Scientist: Let's start with the design as it stands and how it sits. The target is a PaaI family thioesterase from Coriobacteriia, perhaps one domain of it: MREDATLEEVQKKFANDHFASDVVGVRIVEASKGHAICELDVEDRLRNEKGGIMGGAIFTLADFAIVAASAIGQEASVSVNINIEFMSATKGDKLIAEASVDKEGRHLAFYNCFVKDSLGRPIARVTATVMHVA
The binder is an antibody Fv, a heavy-chain and a light-chain variable domain, numbered sequentially along each chain: VH: QVQLQQSGTELKKPGASVKISCKATGYTFKYYWIEWIKQRPGHGLEWIGEIRPSSGTTNYNENFKGKATFTANTSSNTVYMQLSSLTSEDSAVYYCARNSSRFVLDYWGQGTLVTVSA VL: DIVMTQSQKFMSTSVGDRVSVTCKASQNIWNQVAWYQEKPGQSPKTLIYSASRRASGVPDRFTGSASGTDFTLTITNVQSEDLAEYFCQQRYNVPYTFGGGTKLEIK

This is the structural model for those sequences.
Amino acid sequence: MREDATLEEVQKKFANDHFASDVVGVRIVEASKGHAICELDVEDRLRNEKGGIMGGAIFTLADFAIVAASAIGQEASVSVNINIEFMSATKGDKLIAEASVDKEGRHLAFYNCFVKDSLGRPIARVTATVMHVA
Amino acid sequence: QVQLQQSGTELKKPGASVKISCKATGYTFKYYWIEWIKQRPGHGLEWIGEIRPSSGTTNYNENFKGKATFTANTSSNTVYMQLSSLTSEDSAVYYCARNSSRFVLDYWGQGTLVTVSA
Amino acid sequence: DIVMTQSQKFMSTSVGDRVSVTCKASQNIWNQVAWYQEKPGQSPKTLIYSASRRASGVPDRFTGSASGTDFTLTITNVQSEDLAEYFCQQRYNVPYTFGGGTKLEIK
């Protein structure tokens, strides 16, 4: 994707990720090279049998943010490793994830992603290794 | 252009209450949390809490529960902070600030000086 | 509550210099640190968030960095208008606590 891609262009490209965009409901709200912010509304359909937000939904939110951030200025990239630590139960009505590049190399990039709920609670923290394949 | 305009200086006696306003212009008011910050000379900055105007949802620093109360009026694009049972320790400059996406305060009000003296 | 400590309350420097303002967190807060500039007679202005990301309109001579629980705001090529008090704030968990501030004087 072009280094100077607009938010609208990024949103249009990633609307084709139907699992993240349509099934889970993740939205991209900011995106630039090495940085993205994504949101996810808390809805009952995302809850597990104990009433908490399913970890897979939180993971999808963070992964989508990392993918959006890492795609800008790159032709093709794949995630090699993603580690997520779930720190607190979600109590707000929205989850928000910020992905930021820690180091951009020629072949590998290293990302972090921090997830908060709308009450400012620290929900999850994520590290990722991304490989540039083109 | 985003702007947060706060109400003017307040002079109050101990035991009174005060209500500070923060009027937002230049953006879609209901989508952004507003945080409140206290600054006393020699005591630095303290986070008081925050409000989401669309839902009225609030989140308070425990140290300010019972002292500060936030409200919002979405028809006037204004948030309010009321301080009750004023003491000299409440004498400070109070700021409102806009929270962009939960990660950053991107715009600050000009501050409101509250002075509490007998 | 998470305590943010700015051990240097006052610093003095000259135009053109490099200066570093430090802040230490009482626990691991990842990169969830912001830096603010408060010039005399003005409200605070956000310089840095998420430890190293500059806010819109902030000159690139302001940089933020982190090492463990130690956070640094570095100002290169210091200008006379950088006369201000600088605060760190953790944004890891509520309440979002501030450091005590560092006043920078410019000769």
């Amino acid at each position: 994707m072009r280094e100077d891609a607009t938010l609208e262009e990024v949103q249009k490209k990633f609307a084709n990720d139907h699992f993240a965009s349509d099934v889970v409901g993740v939205r991209i709200v900011e995106a630039s090279k090495g940085h993205a912010i994504c949101e996810l509304d808390v809805e009952d359909r995302l809850r597990n049998e104990k009433g908490g937000i399913m970890g897979g939904a939180i993971f999808t939110l963070a992964d989508f943010a990392i993918v959006a951030a890492s795609a800008i200025g790159q032709e093709a990239s794949v995630s090699v490793n993603i580690n997520i630590e779930f720190m607190s139960a979600t109590k707000g009505d929205k989850l928000i994830a910020e992905a930021s590049v820690d180091k951009e190399g020629r072949h590998l990039a290293f990302y972090n992603c921090f997830v908060k709920d709308s009450l400012g609670r620290p929900i999850a923290r994520v590290t990722a290794t991304v490989m540039h394949v083109a | 252009q985003v702007q947060l305009q706060q109400s003017g200086t307040e002079l109050k006696k101990p035991g009174a209450s005060v209500k500070i306003s923060c009027k937002a212009t230049g953006y879609t008011f209901k989508y952004y949390w507003i945080e409140w910050i206290k600054q006393r000379p020699g005591h630095g900055l303290e986070w008081i809490g925050e409000i989401r105007p669309s839902s009225g949802t609030t989140n308070y620093n425990e140290n300010f529960k019972g002292k500060a109360t936030f409200t919002a009026n979405t028809s006037s694009n204004t948030v309010y902070m009321q301080l009750s049972s004023l003491t000299s320790e409440d004498s400070a400059v109070y700021y409102c600030a806009r929270n962009s996406s939960r990660f950053v305060l991107d715009y600050w009000g000009q501050g409101t000086l509250v002075t509490v003296s007998a | 509550d998470i305590v943010m400590t700015q051990s240097q309350k006052f610093m003095s420097t000259s135009v053109g210099d490099r200066v570093s303002v430090t802040c230490k967190a009482s626990q691991n807060i990842w990169n969830q640190v912001a830096w603010y500039q408060e010039k005399p007679g003005q409200s605070p202005k956000t310089l840095i968030y998420s430890a190293s990301r500059r806010a819109s309109g902030v000159p690139d001579r302001f940089t933020g960095s982190a090492s463990g629980t130690d956070f640094t705001l570095t100002i290169t090529n210091v200008q006379s208008e950088d006369l201000a008090e600088y605060f760190c704030q953790q944004r890891y968990n509520v309440p979002y606590t501030f450091g005590g501030g560092t006043k920078l004087e410019i000769k």

Colleague: Structures and outcomes alike are computed, not measured: they come from how a model scores the interface, so whether any of these designs really binds is unknown. In the model, the antibody covers a strand surface of the target and the loop around Ser118 to Pro122. Heavy-chain Phe103, in CDR-H3, packs on Ile96, Ala97, Glu98, Phe114 and Lys116. Beside it, heavy-chain Arg102 packs on Ile96 and Ser118, and its backbone hydrogen-bonds to Lys116. Light-chain Trp30, in CDR-L1, lies over Asn112, Phe114, Arg125, Val126 and Thr127. Light-chain Tyr92, in CDR-L3, covers Phe114 and Pro122.

Scientist: Take heavy-chain Phe103→Tyr together with light-chain Asn93→Met, where Asn93 rests on the target's Pro122. How does that compare with the start?

Colleague: It is a much poorer predicted binder, so the start remains the running best. The model no longer places either new side chain with confidence, so there are no new contacts to read. Tyrosine's added hydroxyl may suit the greasy part of Phe103's site badly, but with two changes made together, neither can be blamed alone.

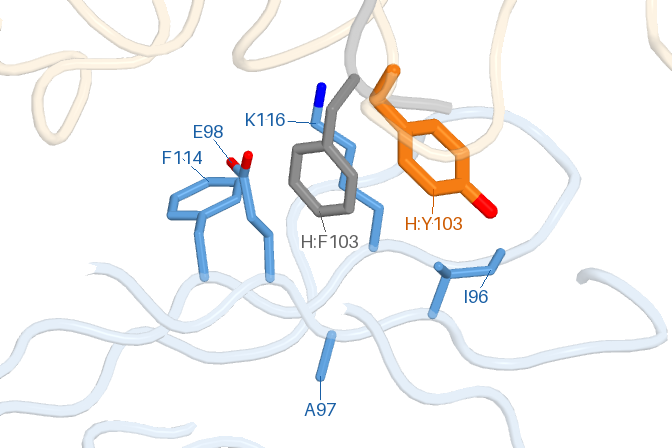
Close-up of heavy-chain Phe103→Tyr laid onto the earlier design's pose, with the old side chain gray, the new one orange, and target residues Ile96, Ala97, Glu98, Phe114 and Lys116 blue. The close-ups each come from a single predicted structure, whose polar contacts are dashed; the discussion ignores those that don't recur across predictions.

Scientist: What if heavy-chain Phe103→Tyr is paired instead with light-chain Arg53→Ser? Arg53 is in CDR-L2, hydrogen-bonded to the target's Ser32 and His35 and packed on His35.

Colleague: Again the prediction falls a long way, and this variant is a much poorer binder than the running best. Neither new side chain has a trustworthy position. Serine is shorter than arginine and uncharged, so it probably can't replace Arg53's contacts. Phe103→Tyr is common to both variants so far, which makes it a suspect, but nothing isolates it.

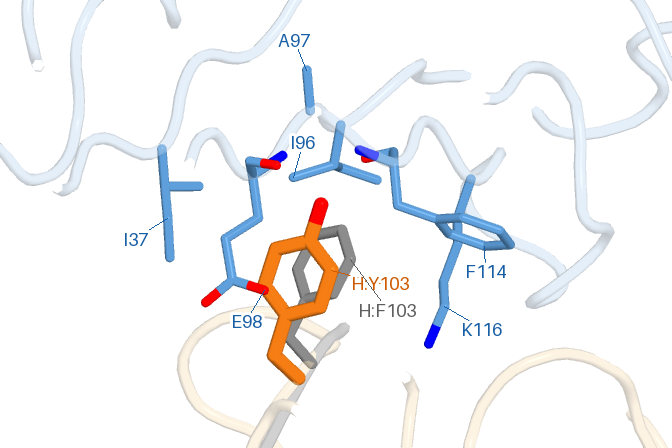
Close-up of heavy-chain Phe103→Tyr laid onto the earlier design's pose, with target residues Ile37, Ile96, Ala97, Glu98, Phe114 and Lys116.

Scientist: Now two heavy-chain changes, Tyr31→Pro in CDR-H1 and Arg52→Glu in CDR-H2. Tyr31 has no steady contact with the target, while Arg52 forms a salt bridge with the target's Asp93 and also sits near its Lys94.

Colleague: This pair is a better predicted binder, and both changes carry forward into the running best. The contacts don't explain it well. Glu52 loses the salt bridge and gains no steady contact, and Pro31 touches the target no more than Tyr31 did. Relief from the repulsion between Arg52 and Lys94 may contribute, but the two changes can't be separated.

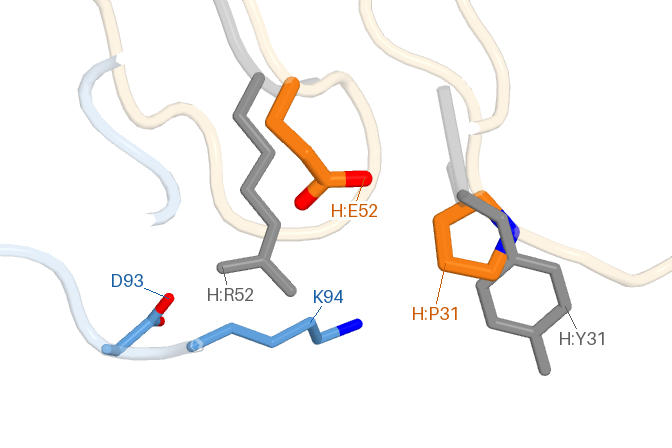
Close-up of heavy-chain Arg52→Glu and Tyr31→Pro, with target residues Asp93 and Lys94.

Scientist: Next, heavy-chain Asn59→Ser with light-chain Tyr96→Leu. Asn59's side chain hydrogen-bonds to the backbone of the target's Leu119, and Tyr96 has only marginal contact with Lys116 and Gly120.

Colleague: That makes a poorer predicted binder, and the running best is unchanged. Ser59 and Leu96 both end up without steady contact. Serine is polar like asparagine but smaller, so losing the bond to Leu119 is a likely part of the cost. How much Tyr96→Leu adds is unclear.

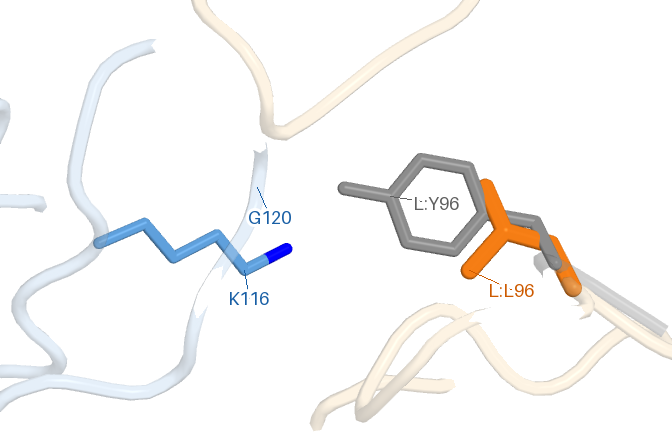
Close-up of light-chain Tyr96→Leu, with target residues Lys116 and Gly120.

Scientist: Consider heavy-chain Arg102→Phe with light-chain Asn31→Phe. Arg102 packs on Ile96 and Asn31 hydrogen-bonds to Asn112, both on the target.

Colleague: Compared with the running best, this is a better predicted binder, so both phenylalanines are kept. Phe102 packs on Lys94, Ile96 and Ser118, and the backbone bond to Lys116 survives. Phe31 gives up the bond to Asn112 but packs on Glu98, Ser100, Asn112 and Phe114. Wider nonpolar packing probably outweighs the lost polar contact, though the pair doesn't show which change matters more. Heavy-chain Ser101 also gains a hydrogen bond to the target's Glu30.

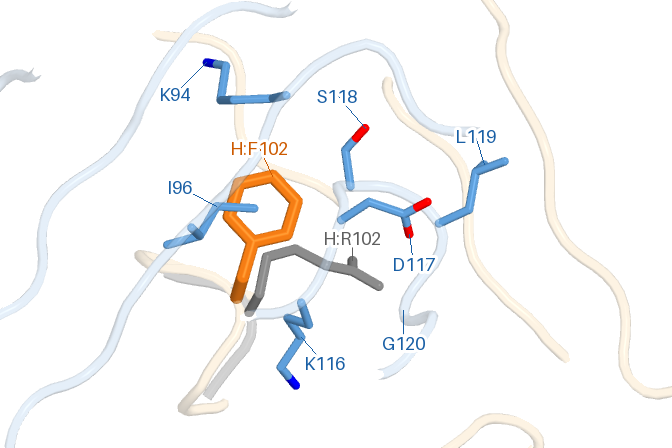
Close-up of heavy-chain Arg102→Phe, with target residues Lys94, Ile96, Lys116, Asp117, Ser118, Leu119 and Gly120.

Scientist: That Ser101 also packs on the target's Ile37. What about heavy-chain Ser101→Ala with light-chain Asn93→Gly?

Colleague: The variant is a poorer predicted binder, and the running best stands. Ala101 still packs on Ile37 but has no polar group with which to keep the bond to Glu30. Neighbouring heavy-chain Ser100 picks up a bond to Glu30, evidently without making good the loss. Gly93, with no side chain, keeps only a slight touch on Pro122, so either change could be responsible.

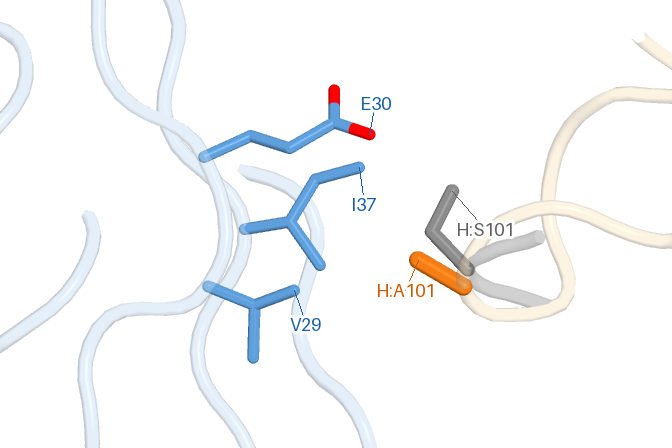
Close-up of heavy-chain Ser101→Ala, with target residues Val29, Glu30 and Ile37.

Scientist: Back to position 103, with heavy-chain Phe103→Ala and light-chain Arg53→Tyr. In the running best, Phe103 packs on the target's Ile37, Ile96, Ala97, Glu98 and Lys116.

Colleague: Here the drop is large: a much poorer predicted binder, and neither change is kept. The model is unsure where both new side chains go. Alanine is far smaller than phenylalanine and probably leaves much of that surface uncovered. Arg53 changed too, so the damage can't be assigned.

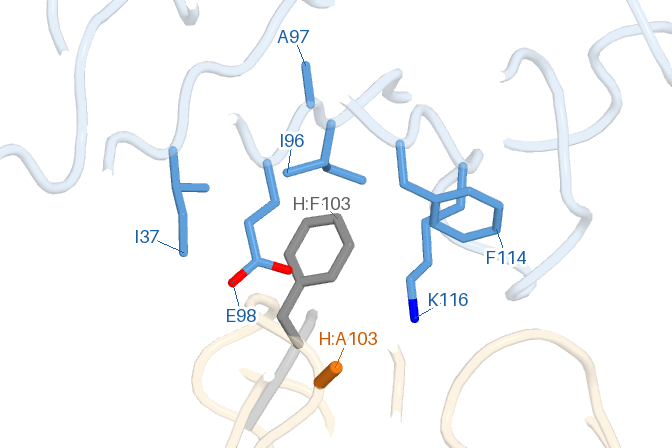
Close-up of heavy-chain Phe103→Ala laid onto the earlier design's pose, with target residues Ile37, Ile96, Ala97, Glu98, Phe114 and Lys116.

Scientist: And heavy-chain Phe103→Ile, on its own?

Colleague: Isoleucine at 103 is a better predicted binder than phenylalanine, and it joins the running best. Yet Ile103 packs only on Ile37 and Glu98, a smaller footprint than before. Light-chain Tyr92 now also reaches the target's Met87, while light-chain Arg91 loses its backbone bond to Lys116. Heavy-chain Glu52 comes near Asp93, a like charge that should not help. A compact nonpolar side chain seems to suit the spot, but the contacts don't say why it beats the ring.

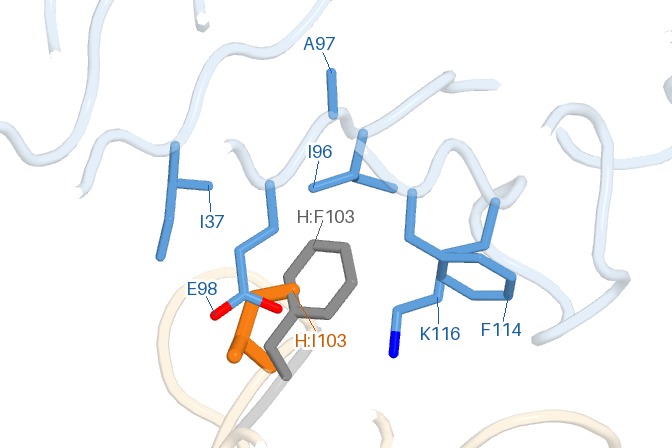
Close-up of heavy-chain Phe103→Ile, with target residues Ile37, Ile96, Ala97, Glu98, Phe114 and Lys116.

Scientist: Try light-chain Tyr92→Arg alone. Tyr92 packs on the target's Met87, Phe114 and Pro122.

Colleague: The result is a much poorer predicted binder, so Tyr92 stays. Arg92 loses all of that packing and lies near the target's Arg125, where two positive charges should repel. Heavy-chain Ser101 also loses its bond to Glu30, and heavy-chain Phe102 its packing on Lys94.

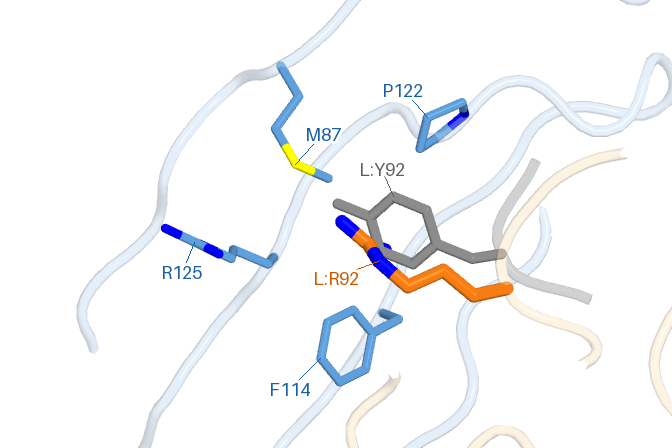
Close-up of light-chain Tyr92→Arg, with target residues Met87, Phe114, Pro122 and Arg125.

Scientist: What does heavy-chain Phe102→Arg do, putting back the starting residue by itself?

Colleague: It gives a poorer predicted binder, and Phe102 is retained. Arg102 still packs on Ile96, keeps the backbone bond to Lys116, and adds a side-chain bond to the backbone of Ser118. It no longer packs on Lys94 or Ser118. A positive side chain is probably less at ease than a nonpolar one beside the target's lysines. Because this change stands alone, it supports Phe102 directly.

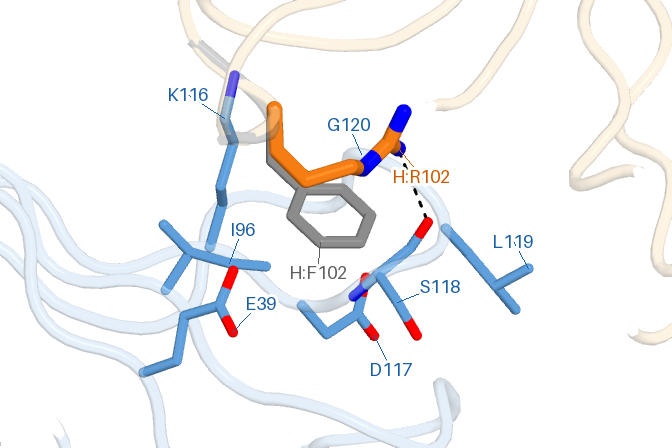
Close-up of heavy-chain Phe102→Arg, with target residues Glu39, Ile96, Lys116, Asp117, Ser118, Leu119 and Gly120.

Scientist: Now heavy-chain Ser101→Pro with light-chain Val94→Gly. Val94 packs on the target's Gly120.

Colleague: Together they yield a much poorer predicted binder, and the running best holds. Pro101 loses both the bond to Glu30 and the packing on Ile37, and Gly94 has no steady contact. Next door, Phe102 loses its backbone bond to Lys116. Proline is rigid and may disturb the loop, but the glycine could share the blame.

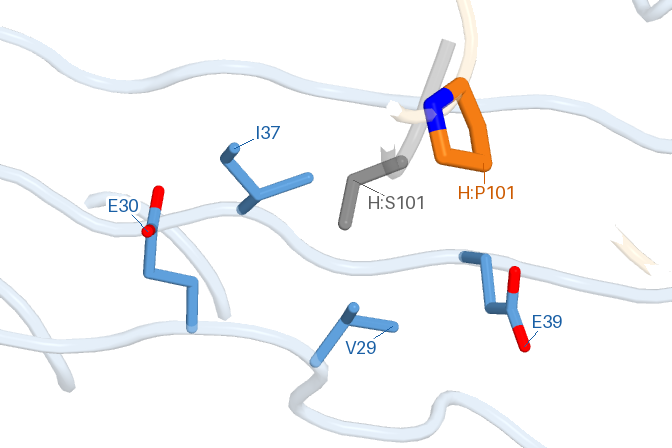
Close-up of heavy-chain Ser101→Pro, with target residues Val29, Glu30, Ile37 and Glu39.

Scientist: Light-chain Phe31→Tyr, then, as a lone change?

Colleague: Adding that hydroxyl makes a poorer predicted binder, so Phe31 remains. Tyr31 packs only on Asn112, having lost Glu98, Ser100 and Phe114. The ring is still there, so the likely culprit is the added polar group.

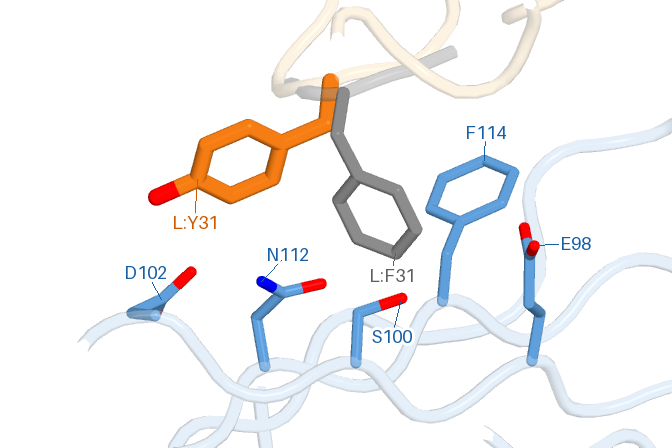
Close-up of light-chain Phe31→Tyr, with target residues Glu98, Ser100, Asp102, Asn112 and Phe114.

Scientist: How about light-chain Arg53→Ile with light-chain Tyr96→Trp?

Colleague: Judged against the running best, the pair is a poorer predicted binder and is not adopted. Trp96 does gain packing on Gly120. Ile53 still packs on His35 but, being nonpolar, can't keep the hydrogen bond to Ser32. That loss may matter, though heavy-chain Ser101 also shifts its bond from Glu30 to Glu39, and the two changes aren't separated.

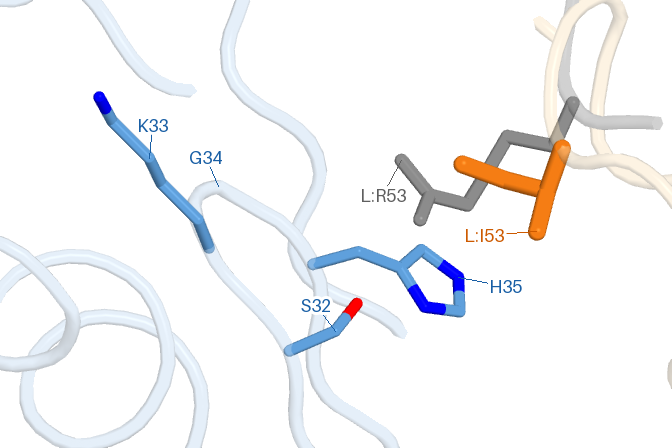
Close-up of light-chain Arg53→Ile, with target residues Ser32, Lys33, Gly34 and His35.

Scientist: Heavy-chain Ser101→Lys, alone?

Colleague: There is next to no difference: it is neither a better nor a poorer predicted binder, and the running best keeps Ser101. Lys101 exchanges the hydrogen bond to Glu30 for a salt bridge and still packs on Ile37. Opposite charges suit each other here, but apparently bring no net gain.

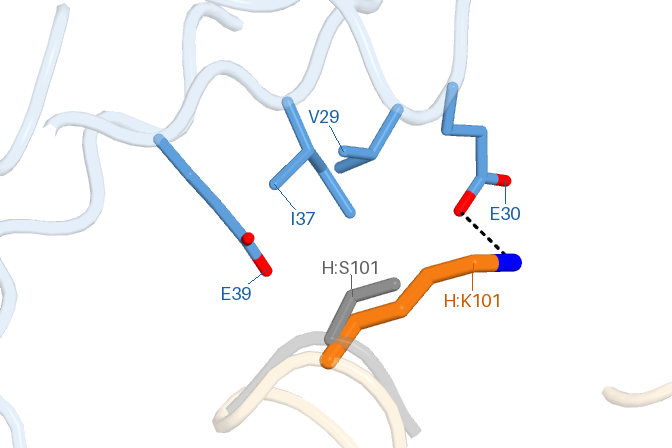
Close-up of heavy-chain Ser101→Lys, with target residues Val29, Glu30, Ile37 and Glu39.

Scientist: And light-chain Trp30→Asp with light-chain Arg53→Gln? Trp30 packs on the target's Asn112, Cys113, Phe114, Arg125, Val126 and Thr127.

Colleague: The pair is a much poorer predicted binder, and both changes are dropped. Neither new side chain settles into a reliable position. Aspartate is small and charged, so it probably can't replace the broad aromatic cover of Trp30, though Arg53→Gln may contribute.

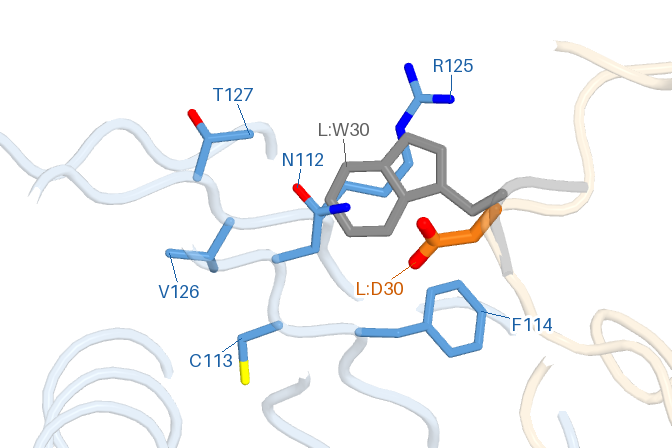
Close-up of light-chain Trp30→Asp laid onto the earlier design's pose, with target residues Asn112, Cys113, Phe114, Arg125, Val126 and Thr127.

Scientist: So which design comes out on top overall?

Colleague: The one completed by Phe103→Ile. It carries heavy-chain Tyr31→Pro, Arg52→Glu, Arg102→Phe and Phe103→Ile, plus light-chain Asn31→Phe. It is a far better predicted binder than the start, and the model is confident of its interface: VH: QVQLQQSGTELKKPGASVKISCKATGYTFKPYWIEWIKQRPGHGLEWIGEIEPSSGTTNYNENFKGKATFTANTSSNTVYMQLSSLTSEDSAVYYCARNSSFIVLDYWGQGTLVTVSA VL: DIVMTQSQKFMSTSVGDRVSVTCKASQNIWFQVAWYQEKPGQSPKTLIYSASRRASGVPDRFTGSASGTDFTLTITNVQSEDLAEYFCQQRYNVPYTFGGGTKLEIK

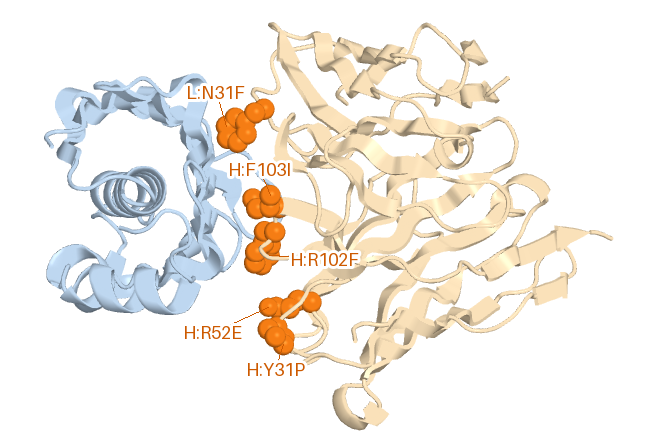
The whole final complex, with the target pale blue, the binder pale orange, and the side chains that differ from the start shown as orange spheres.

Scientist: What does this target want from a binder?

Colleague: The predictions favor nonpolar side chains over the central strands. Heavy-chain 102 prefers phenylalanine to arginine, and light-chain 31 prefers phenylalanine to tyrosine, each shown by a lone change. Heavy-chain 103 favors isoleucine over phenylalanine; tyrosine and alanine fared badly there, but only alongside other changes.

Light-chain 92 needs its tyrosine, and arginine near the target's Arg125 is to be avoided. Light-chain Trp30 looks worth keeping for its broad aromatic cover, though it was only tested in a pair.

Around the edge, polar contacts seem to count. Heavy-chain 101 should be able to reach Glu30: serine and lysine do about equally well, while alanine and proline came out poorer in pairs. Heavy-chain Asn59, bonded to the backbone of Leu119, and light-chain Arg53, beside Ser32 and His35, are best left alone, since every variant altering them was poorer. None isolates either position, so that advice is tentative.

Heavy-chain Glu52 is the open question. It arrived in a favorable pair, yet it sits near Asp93 with the same charge, so its own contribution remains unknown.